# Designing a minibinder for an Enterocloster clostridioformis dehydrogenase

The target was a dehydrogenase from Enterocloster clostridioformis, possibly a single domain of it.

Target sequence: MVDFYKDYVAKMFSIEGRTAIVTGATGALGGAIAVAYAMCGAKVVLTGRNKEKLEVLAGEIRDAGGEALPYAADPSVEEQVKGLVAFAAKQYGGLDILAVSHGYNKPQNILDQSVEDWRC

Starting binder sequence: SSDDLRLAAASLRLNSAAKDEGAATFVFRSADSIKAARLYQLIVKEFKNVYVVALRSDLEGLSDEEIEEIEDEFREIFPDKDVDFVYLEDDDS

Modelled complex:
């Protein structure tokens, strides 16, 4: 039932054929976003620092019938960010969606942070 | 978790509604979300629409002034964009 409902709802909220970059893809939230996008017809570039985990997720998405490719990148290095965009354009023909999330294996709430932590 | 699924679903709905315009979506969970916005600023230049999505529960304990400071930070990072803030309630269905 859940799988049937998800398939039906995904067709109603279609982003079919769009190319997405999902950051933090090895985290729980980033992974959920990546799967949701791929199951709704998007071609998803999975980015983060852990190449091995990205490859596992990409395989899981492909096994479920979606399209996904891993691209490990350090976003603090401008050339790697440029490489990420170029990869999406080359492999999937463009870039329509960017989803930016934090990849976390353990919960961390906002109460553990201060106003100082919000500035670079 | 169910919070992750709610945020993912909201992100999907926003991008479906954006259609041909496309969108950059930031899920706000912490100060690292602001750091991420700065790191990915180069990519965001390609998008007209910028959404910041957060759970109301993640903002618990912040004053209205602190929330406004966060919103202003995103607007300063993307001064040429129309940045929309979307807050999800616990009773979203």
């Amino acid at each position: 039932m859940v799988d049937f409902y998800k398939d039906y709802v995904a067709k109603m909220f279609s982003i079919e054929g769009r190319t997405a970059i999902v950051t933090g893809a090895t985290g729980a939230l980033g992974g959920a976003i990546a799967v949701a996008y791929a199951m709704c017809g998007a071609k998803v570039v999975l980015t983060g620092r852990n190449k091995e985990k990205l490859e596992v997720l990409a395989g899981e998405i492909r096994d479920a019938g979606g399209e996904a490719l891993p691209y490990a990148a350090d976003p603090s290095v401008e050339e790697q960010v440029k490489g990420l965009v170029a990869f999406a354009a080359k492999q999937y023909g463009g870039l329509d969606i960017l989803a930016v999330s934090h990849g976390y294996n353990k919960p961390q709430n906002i109460l553990d942070q201060s106003v100082e932590d919000w500035r670079c | 978790s169910s919070d992750d699924l709610r945020l993912a679903a909201a992100s999907l709905r926003l991008n479906s509604a954006a259609k041909d315009e496309g969108a950059a979506t930031f899920v706000f969970r912490s100060a690292d979300s602001i750091k991420a916005a700065r790191l990915y600023q180069l990519i965001v230049k390609e998008f007209k629409n910028v959404y910041v999505v957060a759970l109301r529960s993640d903002l618990e304990g912040l004053s209205d002034e602190e929330i406004e400071e966060i919103e202003d930070e995103f607007r300063e990072i993307f001064p040429d964009k129309d940045v929309d803030f979307v807050y999800l309630e616990d009773d979203d269905s």

All structures and outcomes here are computational predictions, and none has been checked by experiment.

## The binder's first strand

The first design made the change Thr25→Val in the binder's first strand, where threonine formed backbone hydrogen bonds with the target's Leu98 and Val100. It was predicted to bind better and became the running best. Valine kept the same strand pairing, so the contacts alone did not explain the gain. It has nearly the shape of threonine, with a methyl in place of the hydroxyl, and probably suited this hydrophobic stretch of the target better.

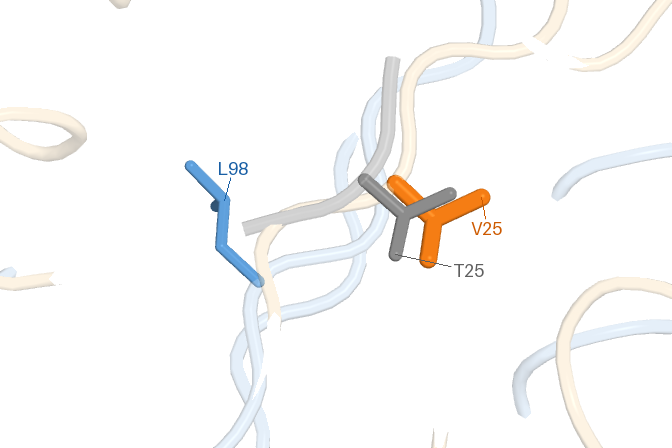
Thr25→Val is shown beside the target's Leu98, with the old side chain in gray, the new one in orange and the target in blue. These views use one predicted model apiece and draw its polar contacts as dashes; the text goes by what most predictions agree on, which may be fewer bonds.

## The helices and a neighboring loop

Ser16→Lys altered a residue in the binder's first helix that only brushed the target's Phe13, Ser14, Ile15 and Arg18. The result was a predicted loss, and serine stayed. Lysine grazed the target's Met12 and Phe13, while the binder's Leu42 gained contact with the target's Glu78. A long, positive side chain may have been hard to accommodate here, especially near the target's Arg18.

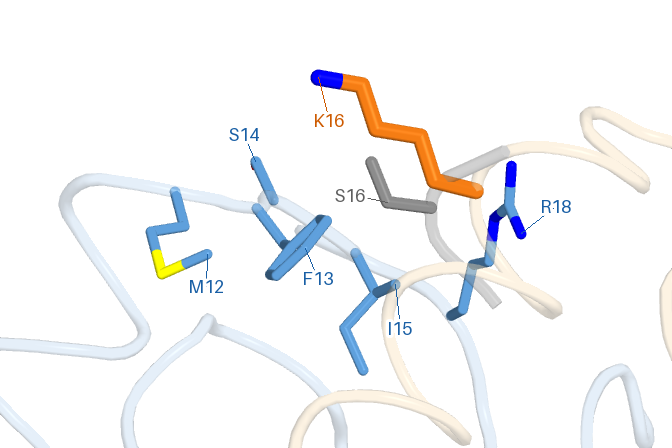
Ser16→Lys is shown with the target's Met12, Phe13, Ser14, Ile15 and Arg18.

In the binder's second helix, Leu39→Glu replaced a side chain resting against the target's Pro75 and Ser76. Predicted binding was about the same, so the running best stood. Glutamate held on to Pro75 but not Ser76. Its methylene groups may have supplied enough of the nonpolar surface that leucine had offered.

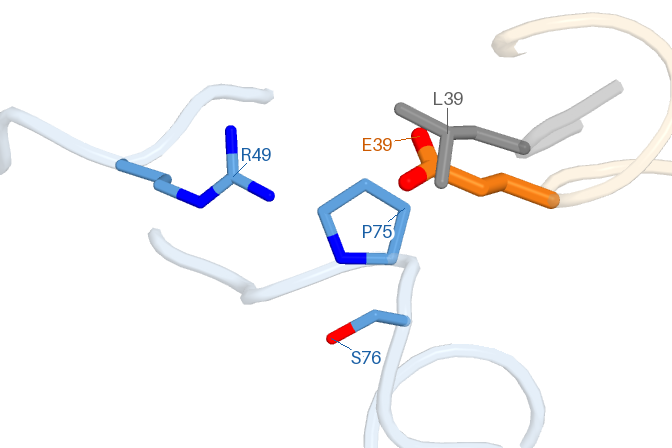
Leu39→Glu is shown with the target's Arg49, Pro75 and Ser76.

The next change was Asn15→Ala, in the binder's first helix. Asparagine hydrogen-bonded to the target's Tyr37, lay against its Ile97 and used its own backbone to bond to the target's Arg18. This design was predicted to bind better and became the running best, now carrying Val25 and Ala15. Alanine gave up the Tyr37 bond but kept the other contacts, and the binder's Ser11 settled against Tyr37. A small, helix-favoring residue probably allowed a closer fit. A hydrogen bond need not pay for itself, since its polar groups must first shed water.

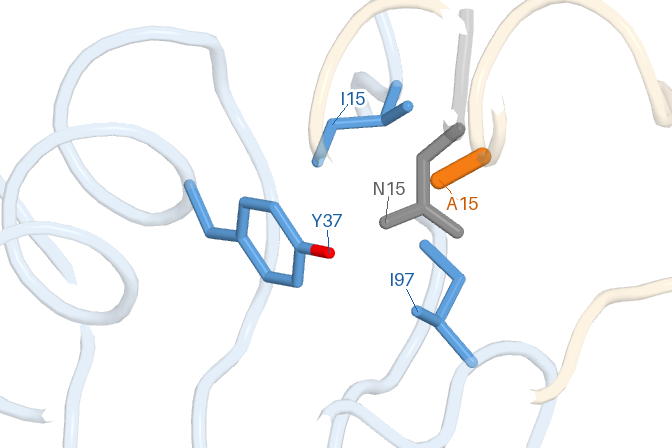
Asn15→Ala is shown with the target's Ile15, Tyr37 and Ile97.

Phe47→Leu fell in the loop after the binder's second helix, where the ring lay across the target's Leu95, Asp96, Ile97 and Leu98. The prediction hardly moved, and phenylalanine was retained. Leucine reached only Asp96 and Leu98, and the binder's Arg13 lost contact with the target's Phe13. A smaller hydrophobic group apparently covered enough of this patch.

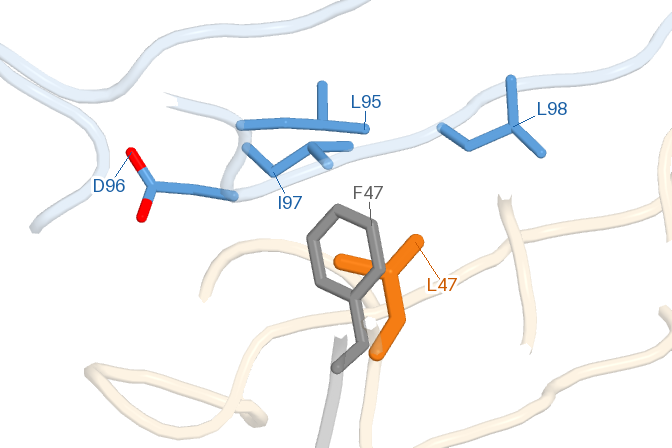
Phe47→Leu is shown with the target's Leu95, Asp96, Ile97 and Leu98.

Early in the binder's first helix, Leu7→Phe replaced a leucine that leaned on the target's Leu29. The change was expected neither to help nor to hurt and was set aside. Phenylalanine met the same Leu29 and found no new partner, which suggested that its extra bulk had little to add.

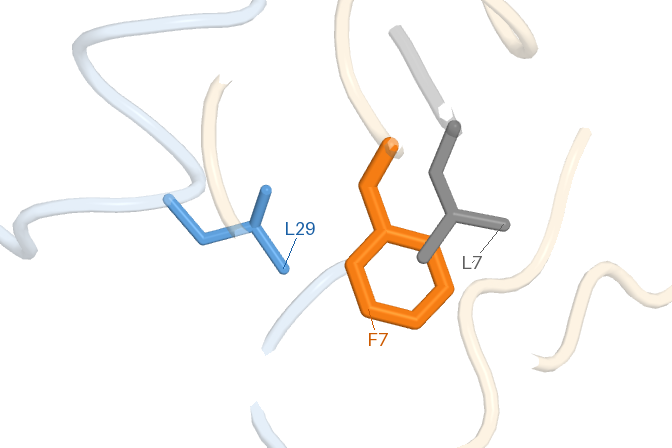
Leu7→Phe is shown with the target's Leu29.

Ser16→Ala returned to the binder's position 16. In the running best, serine now hydrogen-bonded to the backbone of the target's Met12 and Phe13 and also nestled against Phe13. Predicted binding stayed level, and serine remained. Alanine kept the packing without the hydrogen bonds. Elsewhere, the binder's Ser11 gained a backbone bond to the target's Tyr37, while the binder's Arg13 and Arg29 left the target's Phe13 and Tyr104, respectively. Given the lysine result, small size seemed to matter more than the hydroxyl.

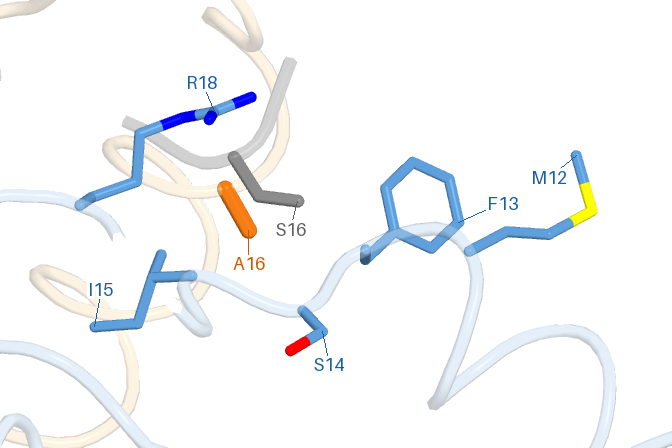
Ser16→Ala is shown with the target's Met12, Phe13, Ser14, Ile15 and Arg18.

## Along the second helix

Ala31→Pro was made near the start of the binder's second helix, at a residue with no consistent target contact in the running best. It brought no predicted gain or loss and was not kept. Proline made no lasting contact either. It is often tolerated in the first turn of a helix, where its missing amide hydrogen costs little.

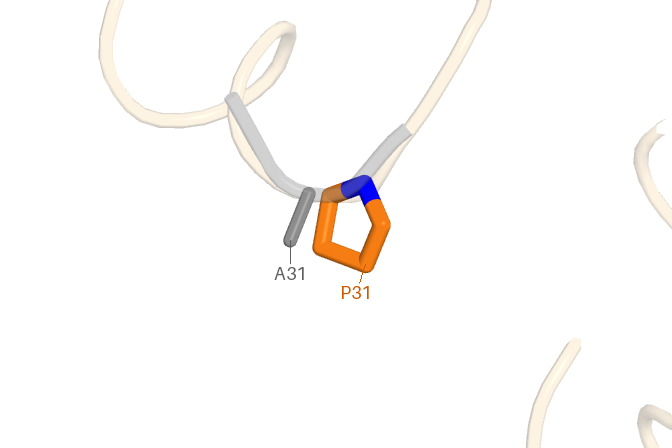
Ala31→Pro is shown with no target residue near enough to be drawn.

At the other end of that helix, Glu46→Leu replaced another binder residue without a regular partner on the target. The design was predicted to bind about as well as the running best, which stayed in place. Leucine only skimmed the target's Val85 and Leu95, probably too lightly to bury much surface. Among other shifts, the binder's Val27 reached the target's Ile33, and the binder's Tyr40 left the target's Val100.

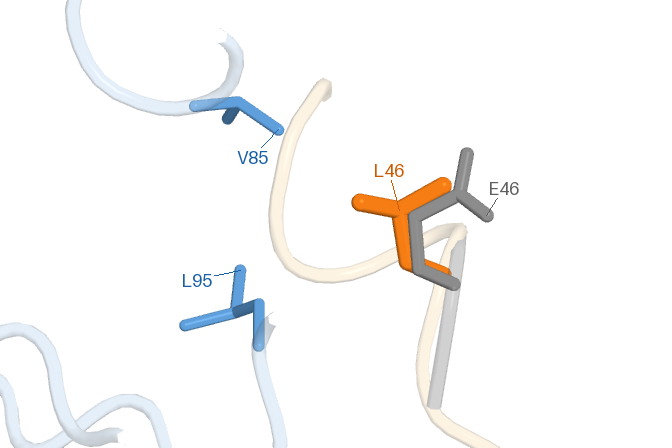
Glu46→Leu is shown with the target's Val85 and Leu95.

Asp32→Glu lengthened an acidic binder side chain that made glancing contact with the target's His102 and Gly103. The predicted effect was neutral, and aspartate stayed. Glutamate packed against His102, and the binder's Asp20 formed a salt bridge with the target's Arg18. However, the binder's Ala15 lost its bond to Arg18, and its Ser16 stopped packing on the target's Phe13. These shifts may have canceled out.

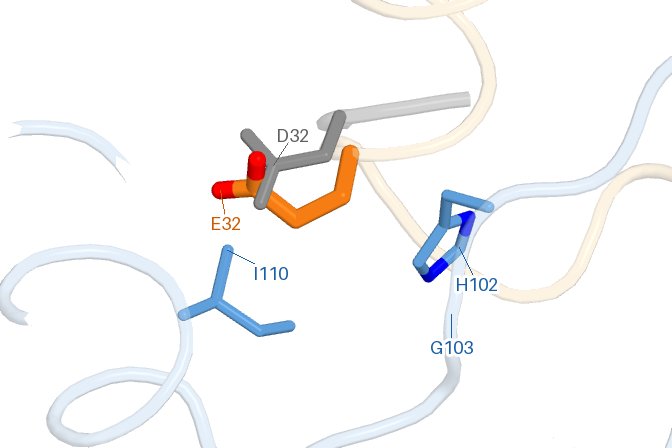
Asp32→Glu is shown with the target's His102, Gly103 and Ile110.

One turn along, Ala36→Glu replaced a binder residue that sat lightly against the target's Val100 and His102. Predicted binding was essentially unchanged, and the change was dropped. Glutamate skirted the target's Thr23, Val100, Ser101 and His102 without engaging them firmly, so there seemed to be room but no strong partner for it. Farther away, the binder's Ala8 met the target's Trp118, while some packing on the target's Phe13 and Tyr104 was lost.

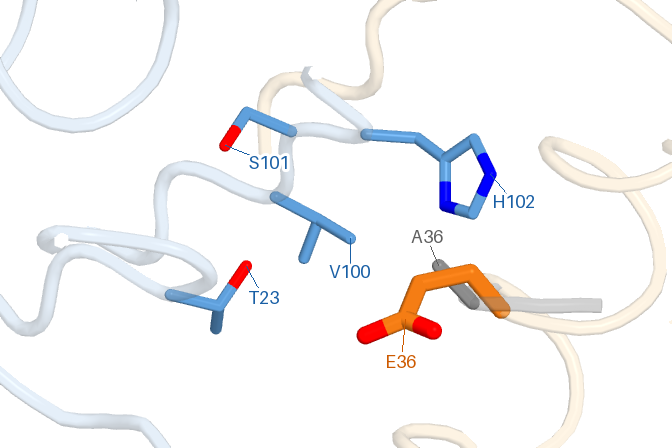
Ala36→Glu is shown with the target's Thr23, Val100, Ser101 and His102.

## The first helix and the loop beyond it

Arg13→Leu removed a charged binder side chain that lay against the target's Phe13. The design came out level in predicted binding, so arginine was kept. Leucine packed on the same ring, suggesting that the contact needed nonpolar surface more than charge. Nearby, the binder's Ala15 and Lys19 lost their backbone bonds to the target's Arg18, and Lys19 turned to the target's Ser14 and Ile15.

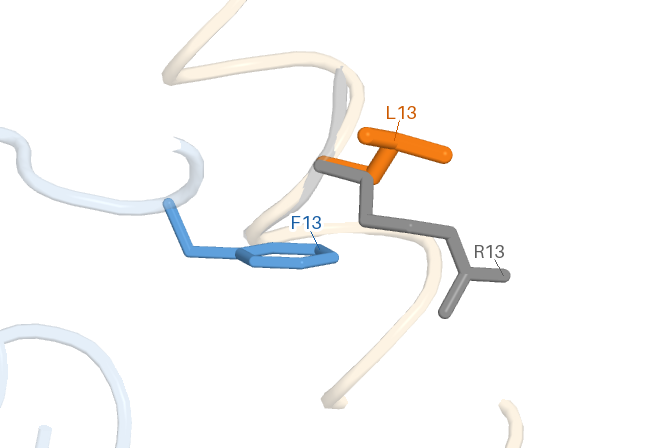
Arg13→Leu is shown with the target's Phe13.

Ser16→Gly removed the binder side chain that packed on the target's Phe13 and bonded to the backbone there and at Met12. No clear gain or loss was predicted, and the running best kept serine. Glycine only brushed the target's Phe13, Ser14, Ile15 and Arg18, but the binder's Ala17 came to rest on Phe13, perhaps compensating. Serine, alanine and glycine thus performed alike, consistent with a site that accepts small residues.

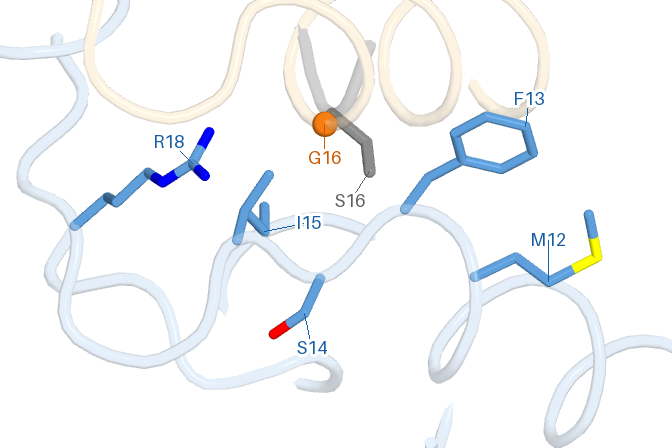
Ser16→Gly is shown with the target's Met12, Phe13, Ser14, Ile15 and Arg18.

In the following binder loop, Lys19→Asp reversed the charge of a residue whose backbone hydrogen-bonded to the target's Arg18. Predicted binding was much as before, and the change was not carried forward. Aspartate formed a salt bridge with Arg18 in place of that bond, while the binder's Ser11 and Arg29 lost their packing on the target's Tyr37 and Tyr104, respectively. Salt bridges within reach of water often add little, which may have been the case here.

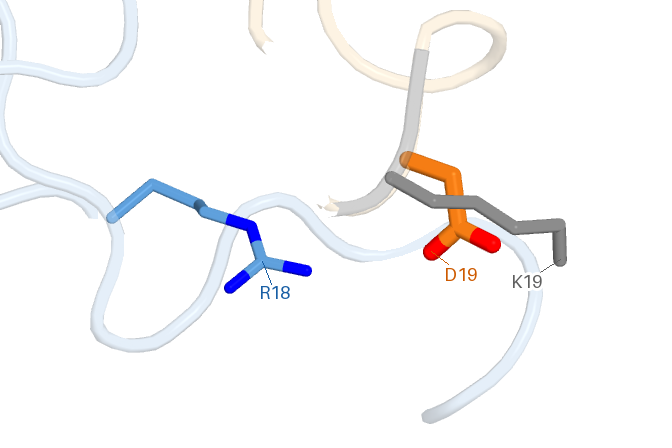
Lys19→Asp is shown with the target's Arg18.

## The strand pairing

Val25→Tyr put an aromatic residue into the binder's first strand, where valine paired through its backbone with the target's Leu98 and Val100. The change was expected to hurt binding, and valine stayed. Tyrosine preserved the pairing and added contact with the target's Ile97, while the binder's Val27 reached the target's Ile33. However, the binder's Ala15 lost both Ile97 and its bond to the target's Arg18, and the binder's Ser16 lost its bond to the target's Phe13. The ring probably crowded the first helix out of position.

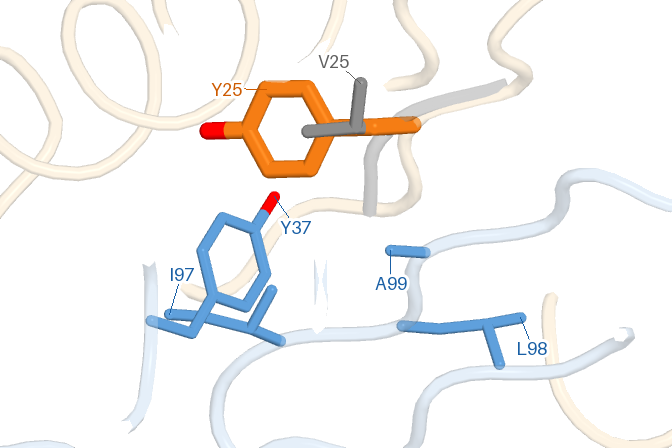
Val25→Tyr is shown with the target's Tyr37, Ile97, Leu98 and Ala99.

Val25→Phe replaced the same binder valine, paired with the target's Leu98 and Val100, with a ring lacking the hydroxyl. This too was a predicted loss and was discarded. The pairing held, and the new contacts with the target's Ile97 and Ile33 appeared again. The binder's Ser11 no longer packed on the target's Tyr37, and its Ser16 again lost the bond to the target's Phe13. Since both rings disturbed the first helix, bulk was a likelier cause than tyrosine's polarity.

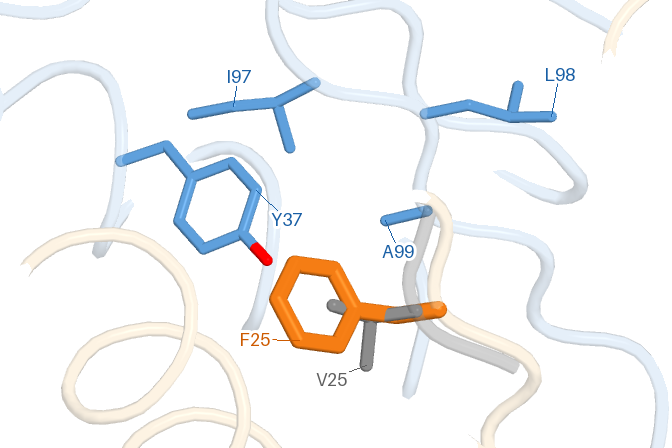
Val25→Phe is shown with the target's Tyr37, Ile97, Leu98 and Ala99.

## The whole complex

The best design overall carried Thr25→Val and Asn15→Ala. It was predicted to bind far better than the starting binder, and its interface was modelled with confidence.

Final binder sequence: SSDDLRLAAASLRLASAAKDEGAAVFVFRSADSIKAARLYQLIVKEFKNVYVVALRSDLEGLSDEEIEEIEDEFREIFPDKDVDFVYLEDDDS

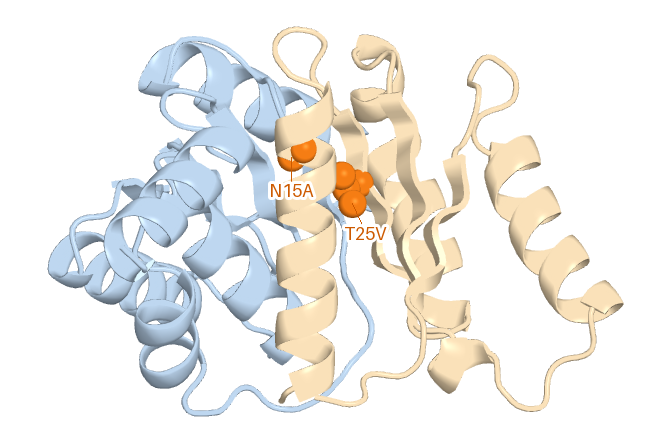
The final complex is shown with the target in pale blue, the binder in pale orange and the side chains that differ from the start as orange spheres.

## What this target wants from a binder

The predictions favor a binder strand, through positions 23, 25 and 27, paired with the target's Asp96, Leu98 and Val100, with a helix on either side. In the first helix, Leu7, Ala8 and Leu12 cover the target's Leu29, Ile33, Ile15 and Tyr37, while Ser11 hydrogen-bonds to Tyr37. In the second helix and its loop, Leu39, Tyr40, Leu42, Ile43 and Phe47 cover the target's Pro75, Glu78, Val85 and Leu98. Many of these binder residues were never varied, so their importance rests on modelled contacts alone.

The clearest predicted preferences lie where the binder's first helix meets its strand: a compact hydrophobic valine at 25, alanine at 15 and a small residue at 16. Binder positions 7, 13, 39 and 47 each accepted another side chain with some nonpolar surface, and the changes tried at 19, 31, 32, 36 and 46 made little difference. The predictions argue against aromatic rings at 25 and lysine at 16, and against assuming that an added contact or salt bridge will improve binding.